Designing a nanobody against a Leptolyngbya immunity protein

How can a binder cover hydrophobic side chains on a surface crowded with acidic groups that prefer water? This site poses that problem, with leucines and valines lying among glutamates. The target is the Immunity MXAN-0049 protein domain-containing protein of Leptolyngbya sp. SIO1E4.

Target sequence: MDESNQILEFMPEWPDFEGQRLADTWQIPRMKIKNNKPIANFTDIDPGILICDSFALENLGEALESEVEVLSIENVDKIDMYILNVVNLIDCLDEDNSEIEYFSSGRIMNIQSYSFFTENLNDTMLFKIPQFSRTEIFSTDSCRNQVLRSSLTGLTFAQVYSS

Starting nanobody: QVQLVESGGGLVQAGGSLRLSCAASGRTDILLTMGWFRQAPGKERESVAAIRLFFGRTHYADSVKGRFTISRDNSKNTVYLQMNSLKPEDTAVYYCAASPTWSPSLGGNLNYWGQGTQVTVSS

This is the structural model for those sequences.
């Protein structure tokens, strides 16, 4: 049975999730689930932001503890939802060997193919790169394999690089 | 709201033991971290121990490592602080606190506090 995407309406203004820590100033937002679809163990509402339930925290929380903050939300319809704020910024993009489209400002518009300096990723499950921190959350094969061996639902993985 | 109620404080001789309890009630579903803080007379409140509620990772102040143990009861939203080998400098009011966040550090927004329980260690 397919896990459907879930649309969440964020009632206060949504902060930018760019890899910065938010826990020290976190004010619990109240959320209303738009379109009333079942929530899998994981879902997202914007690029670069993950939402999970308590089962996902129990199964992956320890492995992710140093790489994420977990931020509670108050859902008027459901109570089992948490934001995973990935704060593990790793400057590992090999720009010389990646195919990158730039804006005229020099900021990255799009990355057509990725190359990474993988020596910085040996102990990592989830990370962001500074050049793309609002756009993408990256996972290692270690994270993918752990999720795929579990009963966790709602995450899909696309391979973007193999060394 | 969330209410935190401490119990188990008291007077004990140096070298003795006490076990503190903190029971959380109300909207406990938002709680991700619980912990213990203490404040001695004339001093700033300081962190003692903390626990991640879903998988049990613990953290301790250096001054209590090896002597204090934080634990939890999964079914009752209760955390415990087992305090062994107590010293006069452990004398303080001990507060239970809870946060709706985890962070890689022990920090985070500590929205919820108990009223405190006195621990007095006599020499």
């Amino acid at each position: 049975m397919d896990e459907s995407n879930q649309i969440l309406e964020f009632m206060p203004e949504w902060p930018d999730f760019e890899g910065q820590r938010l826990a020290d100033t976190w004010q619990i937002p109240r959320m209303k689930i738009k379109n009333n679809k079942p929530i899998a163990n994981f879902t997202d509402i914007d690029p670069g932001i993950l939402i999970c339930d308590s089962f996902a925290l129990e199964n992956l929380g320890e492995a992710l503890e140093s790489e994420v903050e977990v931020l509670s939300i108050e859902n008027v319809d459901k109570i089992d939802m948490y934001i995973l704020n990935v704060v593990n910024l790793i400057d590992c993009l090999d720009e010389d060997n990646s195919e990158i489209e730039y804006f005229s400002s020099g900021r990255i518009m799009n990355i057509q193919s990725y190359s990474f300096f993988t020596e910085n990723l040996n102990d990592t499950m989830l990370f962001k790169i500074p050049q793309f921190s609002r756009t993408e959350i990256f996972s290692t094969d270690s994270c993918r394999n752990q999720v795929l061996r579990s009963s966790l639902t709602g995450l899909t993985f696309a391979q973007v690089y193999s060394s | 709201q969330v209410q935190l109620v401490e119990s188990g404080g008291g007077l004990v001789q140096a070298g003795g033991s006490l076990r503190l309890s903190c029971a959380a009630s109300g909207r406990t579903d938002i709680l991700l971290t619980m912990g213990w803080f203490r404040q001695a007379p004339g001093k700033e409140r300081e962190s003692v121990a903390a626990i991640r509620l879903f998988f049990g990772r613990t953290h301790y102040a250096d001054s209590v490592k090896g002597r204090f143990t934080i634990s939890r009861d999964n079914s009752k939203n209760t955390v415990y602080l087992q305090m062994n080998s107590l010293k006069p400098e452990d004398t303080a009011v001990y507060y239970c606190a809870a946060s709706p966040t985890w962070s890689p550090s022990l920090g985070g927004n500590l929205n919820y506090w108990g009223q405190g329980t006195q621990v007095t260690v006599s020499s």

All structures and outcomes here are computed, not measured. Numbering runs sequentially along each chain, without an antibody scheme. Each mutant is made from, and compared with, the best nanobody so far, called the template.

Problem. What follows from L to G at position 106, in the binding loop CDR3?

Solution. Predicted binding is improved, and this mutant becomes the template. Neither residue touches the target steadily. Elsewhere, binder R27 gains packing against target E74, but the contacts do not clearly explain the improvement.

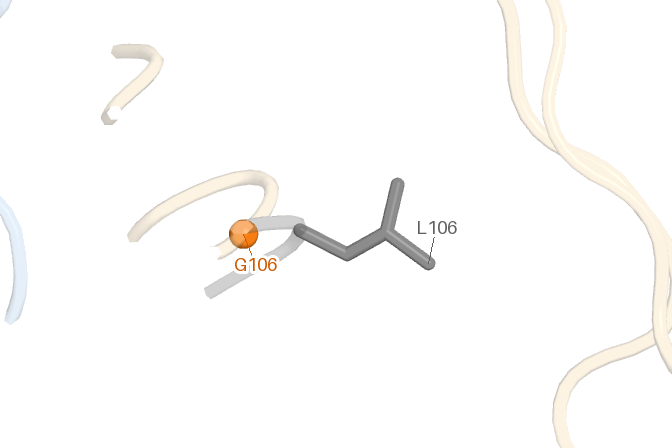
L to G at position 106, with the old side chain gray, the new residue orange and no target residue (blue in close-ups) near enough to draw. These views use one predicted model apiece and draw its polar contacts as dashes; a bond that most other predictions lack is treated as absent in the text.

Problem. What does R to G at position 52, in CDR2, do?

Solution. Predicted binding is essentially unchanged, and the template stays. Binder R52, salt-bridged to target E65 in the starting design, only grazes it in the template, so glycine probably has little to lose. Other contacts shift without a net effect.

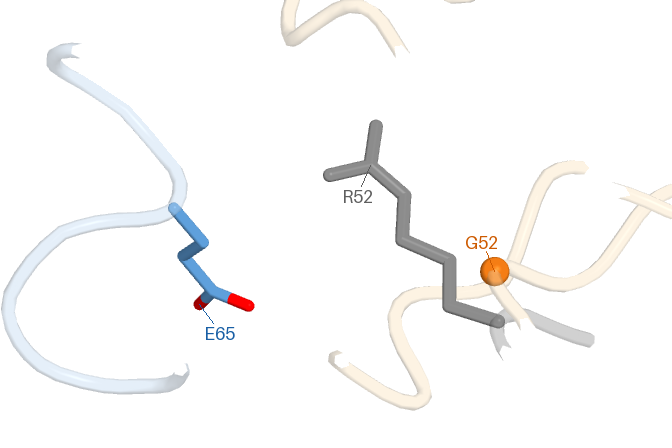
R to G at position 52, with target E65.

Problem. How does CDR3 fare with W to R at position 102 and G to I at position 108?

Solution. The pair is predicted to be severely damaging, leaving no reliable binding arrangement. Binder W102 lies against target E65 and V70 and pairs its backbone with V70, while binder G108 skims target A23 and D24. Lost aromatic packing or added bulk could be responsible.

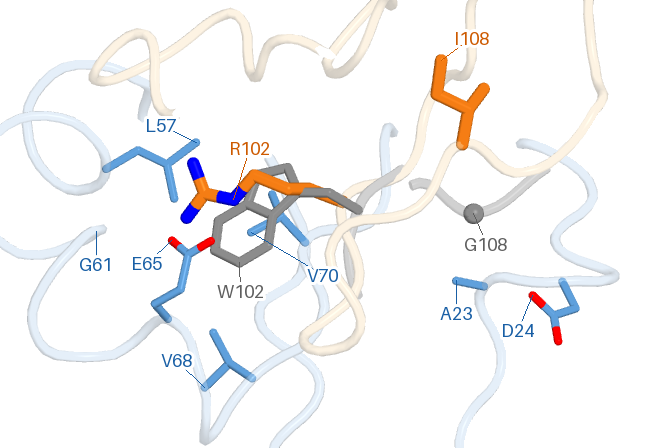
W to R at position 102 and G to I at position 108, with target A23, D24, E65 and V70.

Problem. What about T to L at position 101, in CDR3?

Solution. The modelled interface deteriorates sharply, and the nanobody cannot be placed with confidence. Binder T101 nestles against target A23, W26 and L71. Leucine is longer and lacks the hydroxyl, so it may fit poorly despite these hydrophobic neighbours.

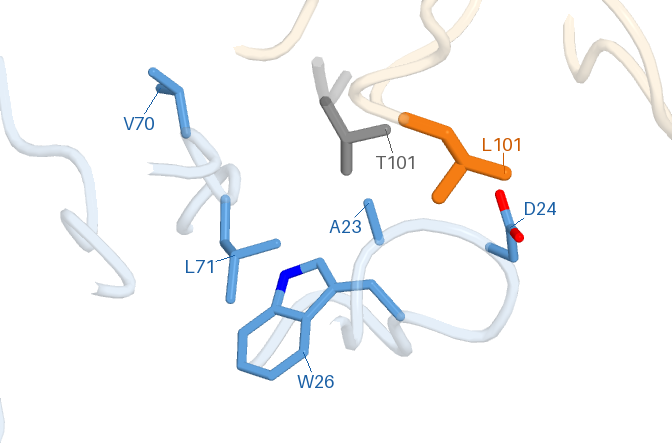
T to L at position 101, with target A23, W26 and L71.

Problem. What is the effect of R to H at position 27, in CDR1?

Solution. The mutation is predicted to be tolerated, but is not carried forward. Histidine keeps arginine's packing against target E74 without the salt bridge, suggesting that this charge pair adds little.

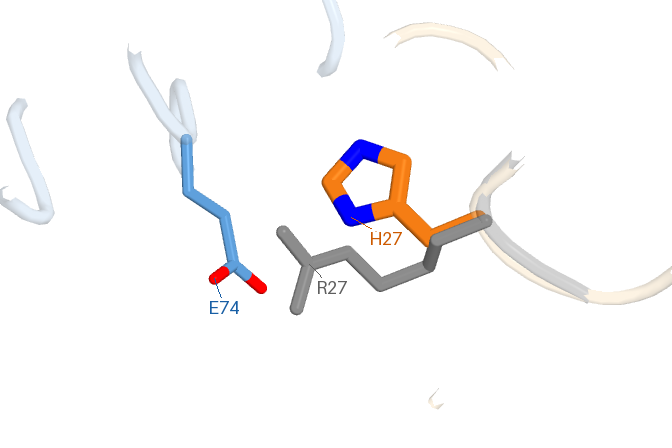
R to H at position 27, with target E74.

Problem. How does F to V at position 54, in CDR2, compare?

Solution. Predicted binding is reduced. The phenylalanine ring spans target S54, L57, E58 and Y82, whereas valine reaches only L57. Among other losses, binder D29 gives up its backbone hydrogen bond to target Y82. Valine seems too small to cover this patch.

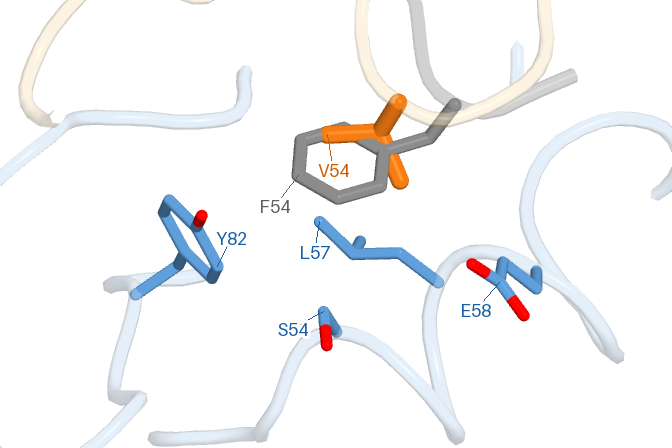
F to V at position 54, with target S54, L57, E58 and Y82.

Problem. What happens with R to L at position 57, in CDR2?

Solution. Predicted binding is about unchanged, so the template keeps arginine. Leucine still touches target E65 but forfeits the salt bridges to E62 and E65. Charge pairs compete with hydration, which may explain the lack of a penalty.

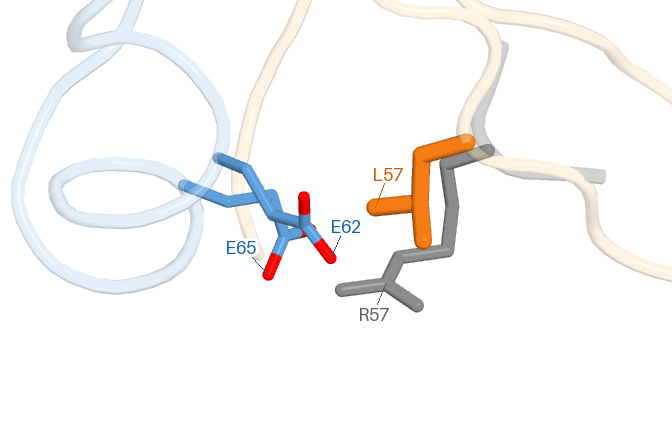
R to L at position 57, with target E62 and E65.

Problem. What comes of S to F at position 103, in CDR3?

Solution. This mutation is expected to hurt greatly, and no dependable pose emerges. Binder S103 sits against target E69 and hydrogen-bonds to it. Phenylalanine removes the hydroxyl and probably crowds the carboxylate with a nonpolar ring.

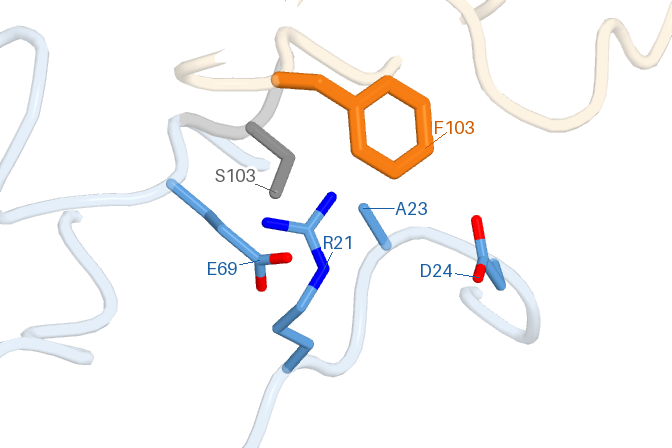
S to F at position 103, with target R21 and E69.

Problem. What if L to K at position 32, in CDR1, accompanies P to L at position 104, in CDR3?

Solution. The modelled interface deteriorates, and the nanobody docks differently. In the template, L32 meets target V70 and Y82, and P104 meets target S66, V68, E69 and V87. In the mutant, K32 forms a salt bridge with target D44, and L104 a backbone hydrogen bond with target N110. Either mutation could drive the move.

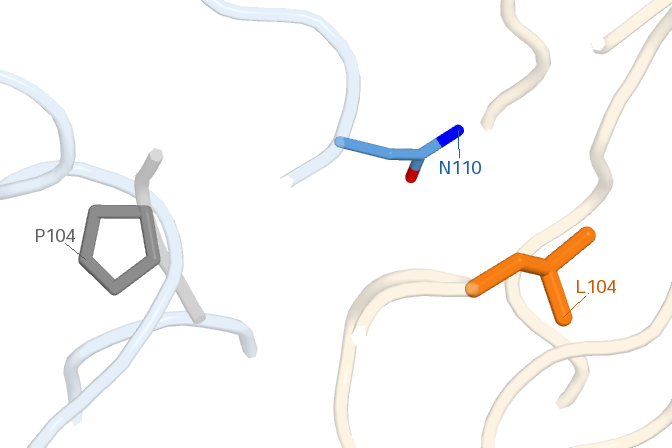
P to L at position 104, with the old binder laid onto the new pose beside target N110.

Problem. How does N to L at position 109, in CDR3, turn out?

Solution. It is predicted to be tolerated, without displacing the template. Asparagine's packing against target D24 gives way to a hydrogen bond between the leucine backbone and that of target A23. This may offset losses elsewhere, including the bond from binder S105 to target R21.

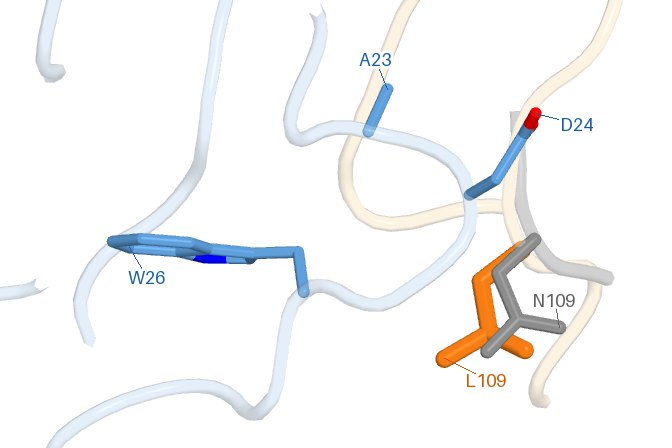
N to L at position 109, with target A23, D24 and W26.

Problem. What does L to N at position 32 do?

Solution. Predicted binding is greatly reduced, with no trustworthy placement. Asparagine is near leucine in size but polar, so its amide probably suits target V70 and Y82 poorly.

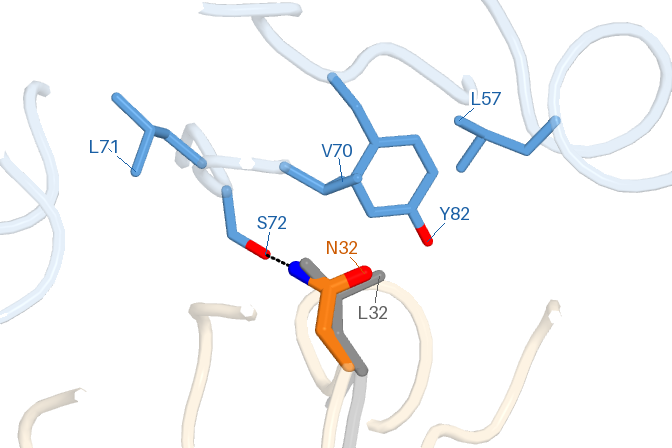
L to N at position 32, with target V70, L71 and Y82.

Problem. How about L to F at position 32?

Solution. The mutation is predicted to be highly damaging, and the pose becomes uncertain. Phenylalanine is hydrophobic, but its flat ring apparently cannot reproduce leucine's fit against target V70 and Y82.

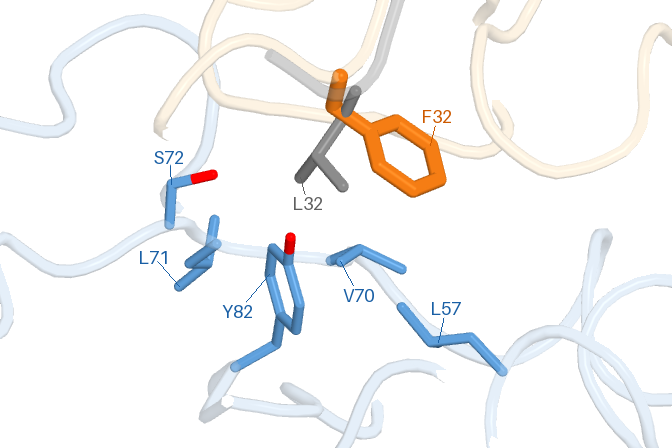
L to F at position 32, with target V70, L71 and Y82.

Problem. What results from L to W at position 32?

Solution. It is expected to hurt badly, and again no convincing complex forms. Tryptophan may overfill the space beside target V70 and Y82. Together, the mutants at this position suggest that both shape and nonpolar character matter.

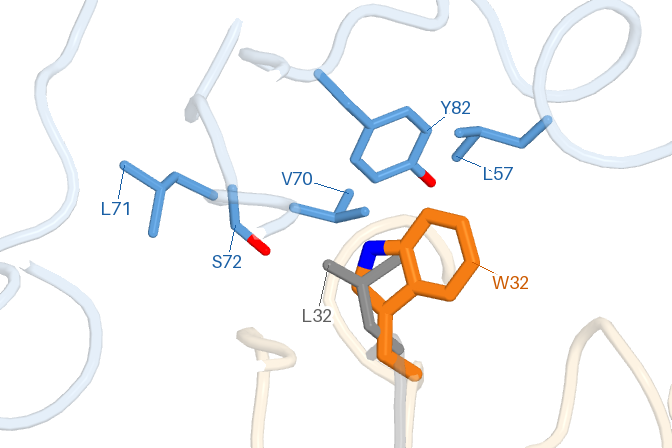
L to W at position 32, with target V70, L71 and Y82.

Problem. What follows from F to N at position 54 together with P to R at position 104?

Solution. The modelled interface deteriorates drastically, with no reliable pose to inspect. The binder loses its ring against target L57 and Y82, and a long, charged side chain replaces the rigid proline beside target V68 and V87. Their separate costs are unknown.

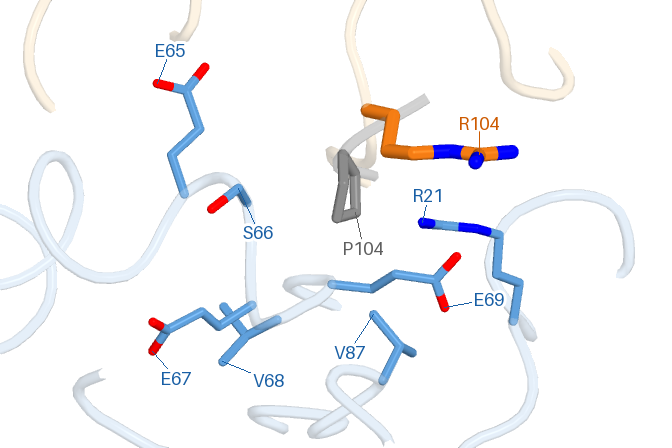
P to R at position 104, with target S66, V68, E69 and V87.

Problem. How does R to K at position 52 fare?

Solution. Predicted binding is effectively unchanged, and the template is retained. Lysine forms a salt bridge with target E65, which arginine only brushes. Since glycine does about as well, charge here seems to matter little.

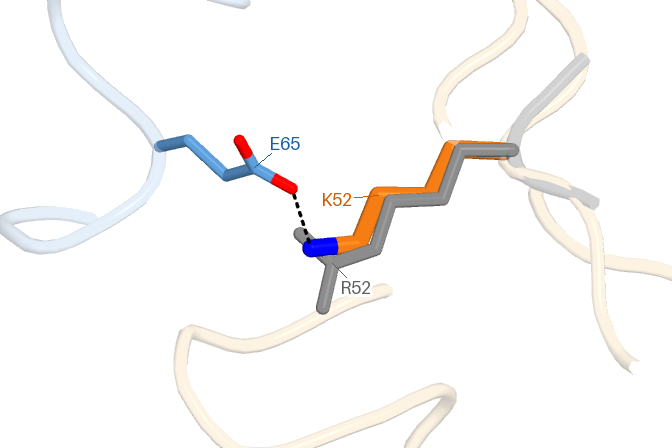
R to K at position 52, with target E65.

Problem. What happens with I to L at position 30, in CDR1, and F to Y at position 54?

Solution. The pair is predicted to be advantageous, and both mutations enter the template. Binder L30 keeps the backbone hydrogen bond to target S72 and adds packing against target I28 and E74. Binder Y54 still covers target S54, L57 and E58, and trades packing against target Y82 for a hydrogen bond to it. Either change could help, and neither is tested alone.

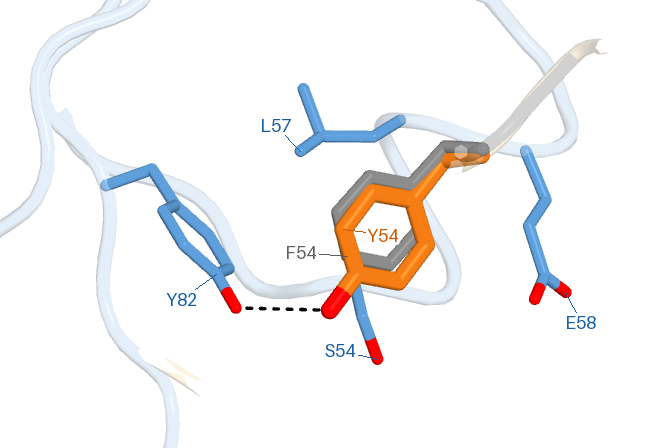
F to Y at position 54, with target S54, L57, E58 and Y82.

This mutant is the best overall, combining L to G at position 106, I to L at position 30 and F to Y at position 54. Its predicted binding is much improved over the start, and confidence in its modelled interface is moderate.

Final nanobody: QVQLVESGGGLVQAGGSLRLSCAASGRTDLLLTMGWFRQAPGKERESVAAIRLYFGRTHYADSVKGRFTISRDNSKNTVYLQMNSLKPEDTAVYYCAASPTWSPSGGGNLNYWGQGTQVTVSS

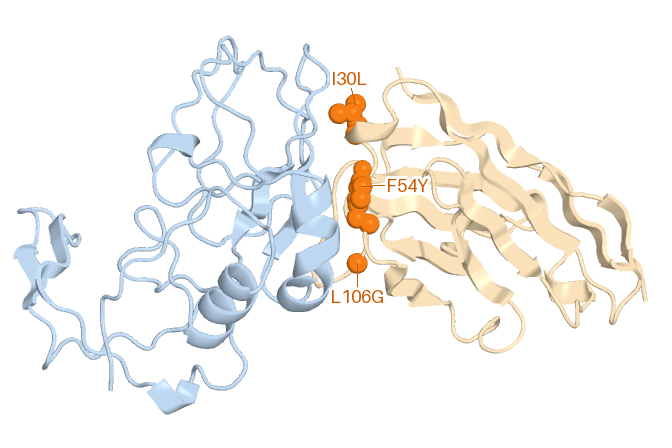
The whole final complex, with the target pale blue, the binder pale orange and side chains that differ from the start as orange spheres.

Although the site is acidic, the predictions favor close fit over charge pairing. Salt bridges from binder positions 27, 52 and 57 appear individually dispensable, and position 109 accepts leucine. The interface seems to rest on binder positions 32, 54 and 100 to 104, with P100 and W102 bonding backbone to backbone with the target strand at S72 and V70.

In the binder, the predictions favor leucine at 32, an aromatic ring at 54, small hydroxyl-bearing residues at 101 and 103, and glycine at 106. They also support keeping W102, P104 and G108, and combining L30 with Y54, though that evidence comes only from double mutants. They argue against polar or aromatic residues at 32, a small side chain at 54, and extra bulk at 101 or 103.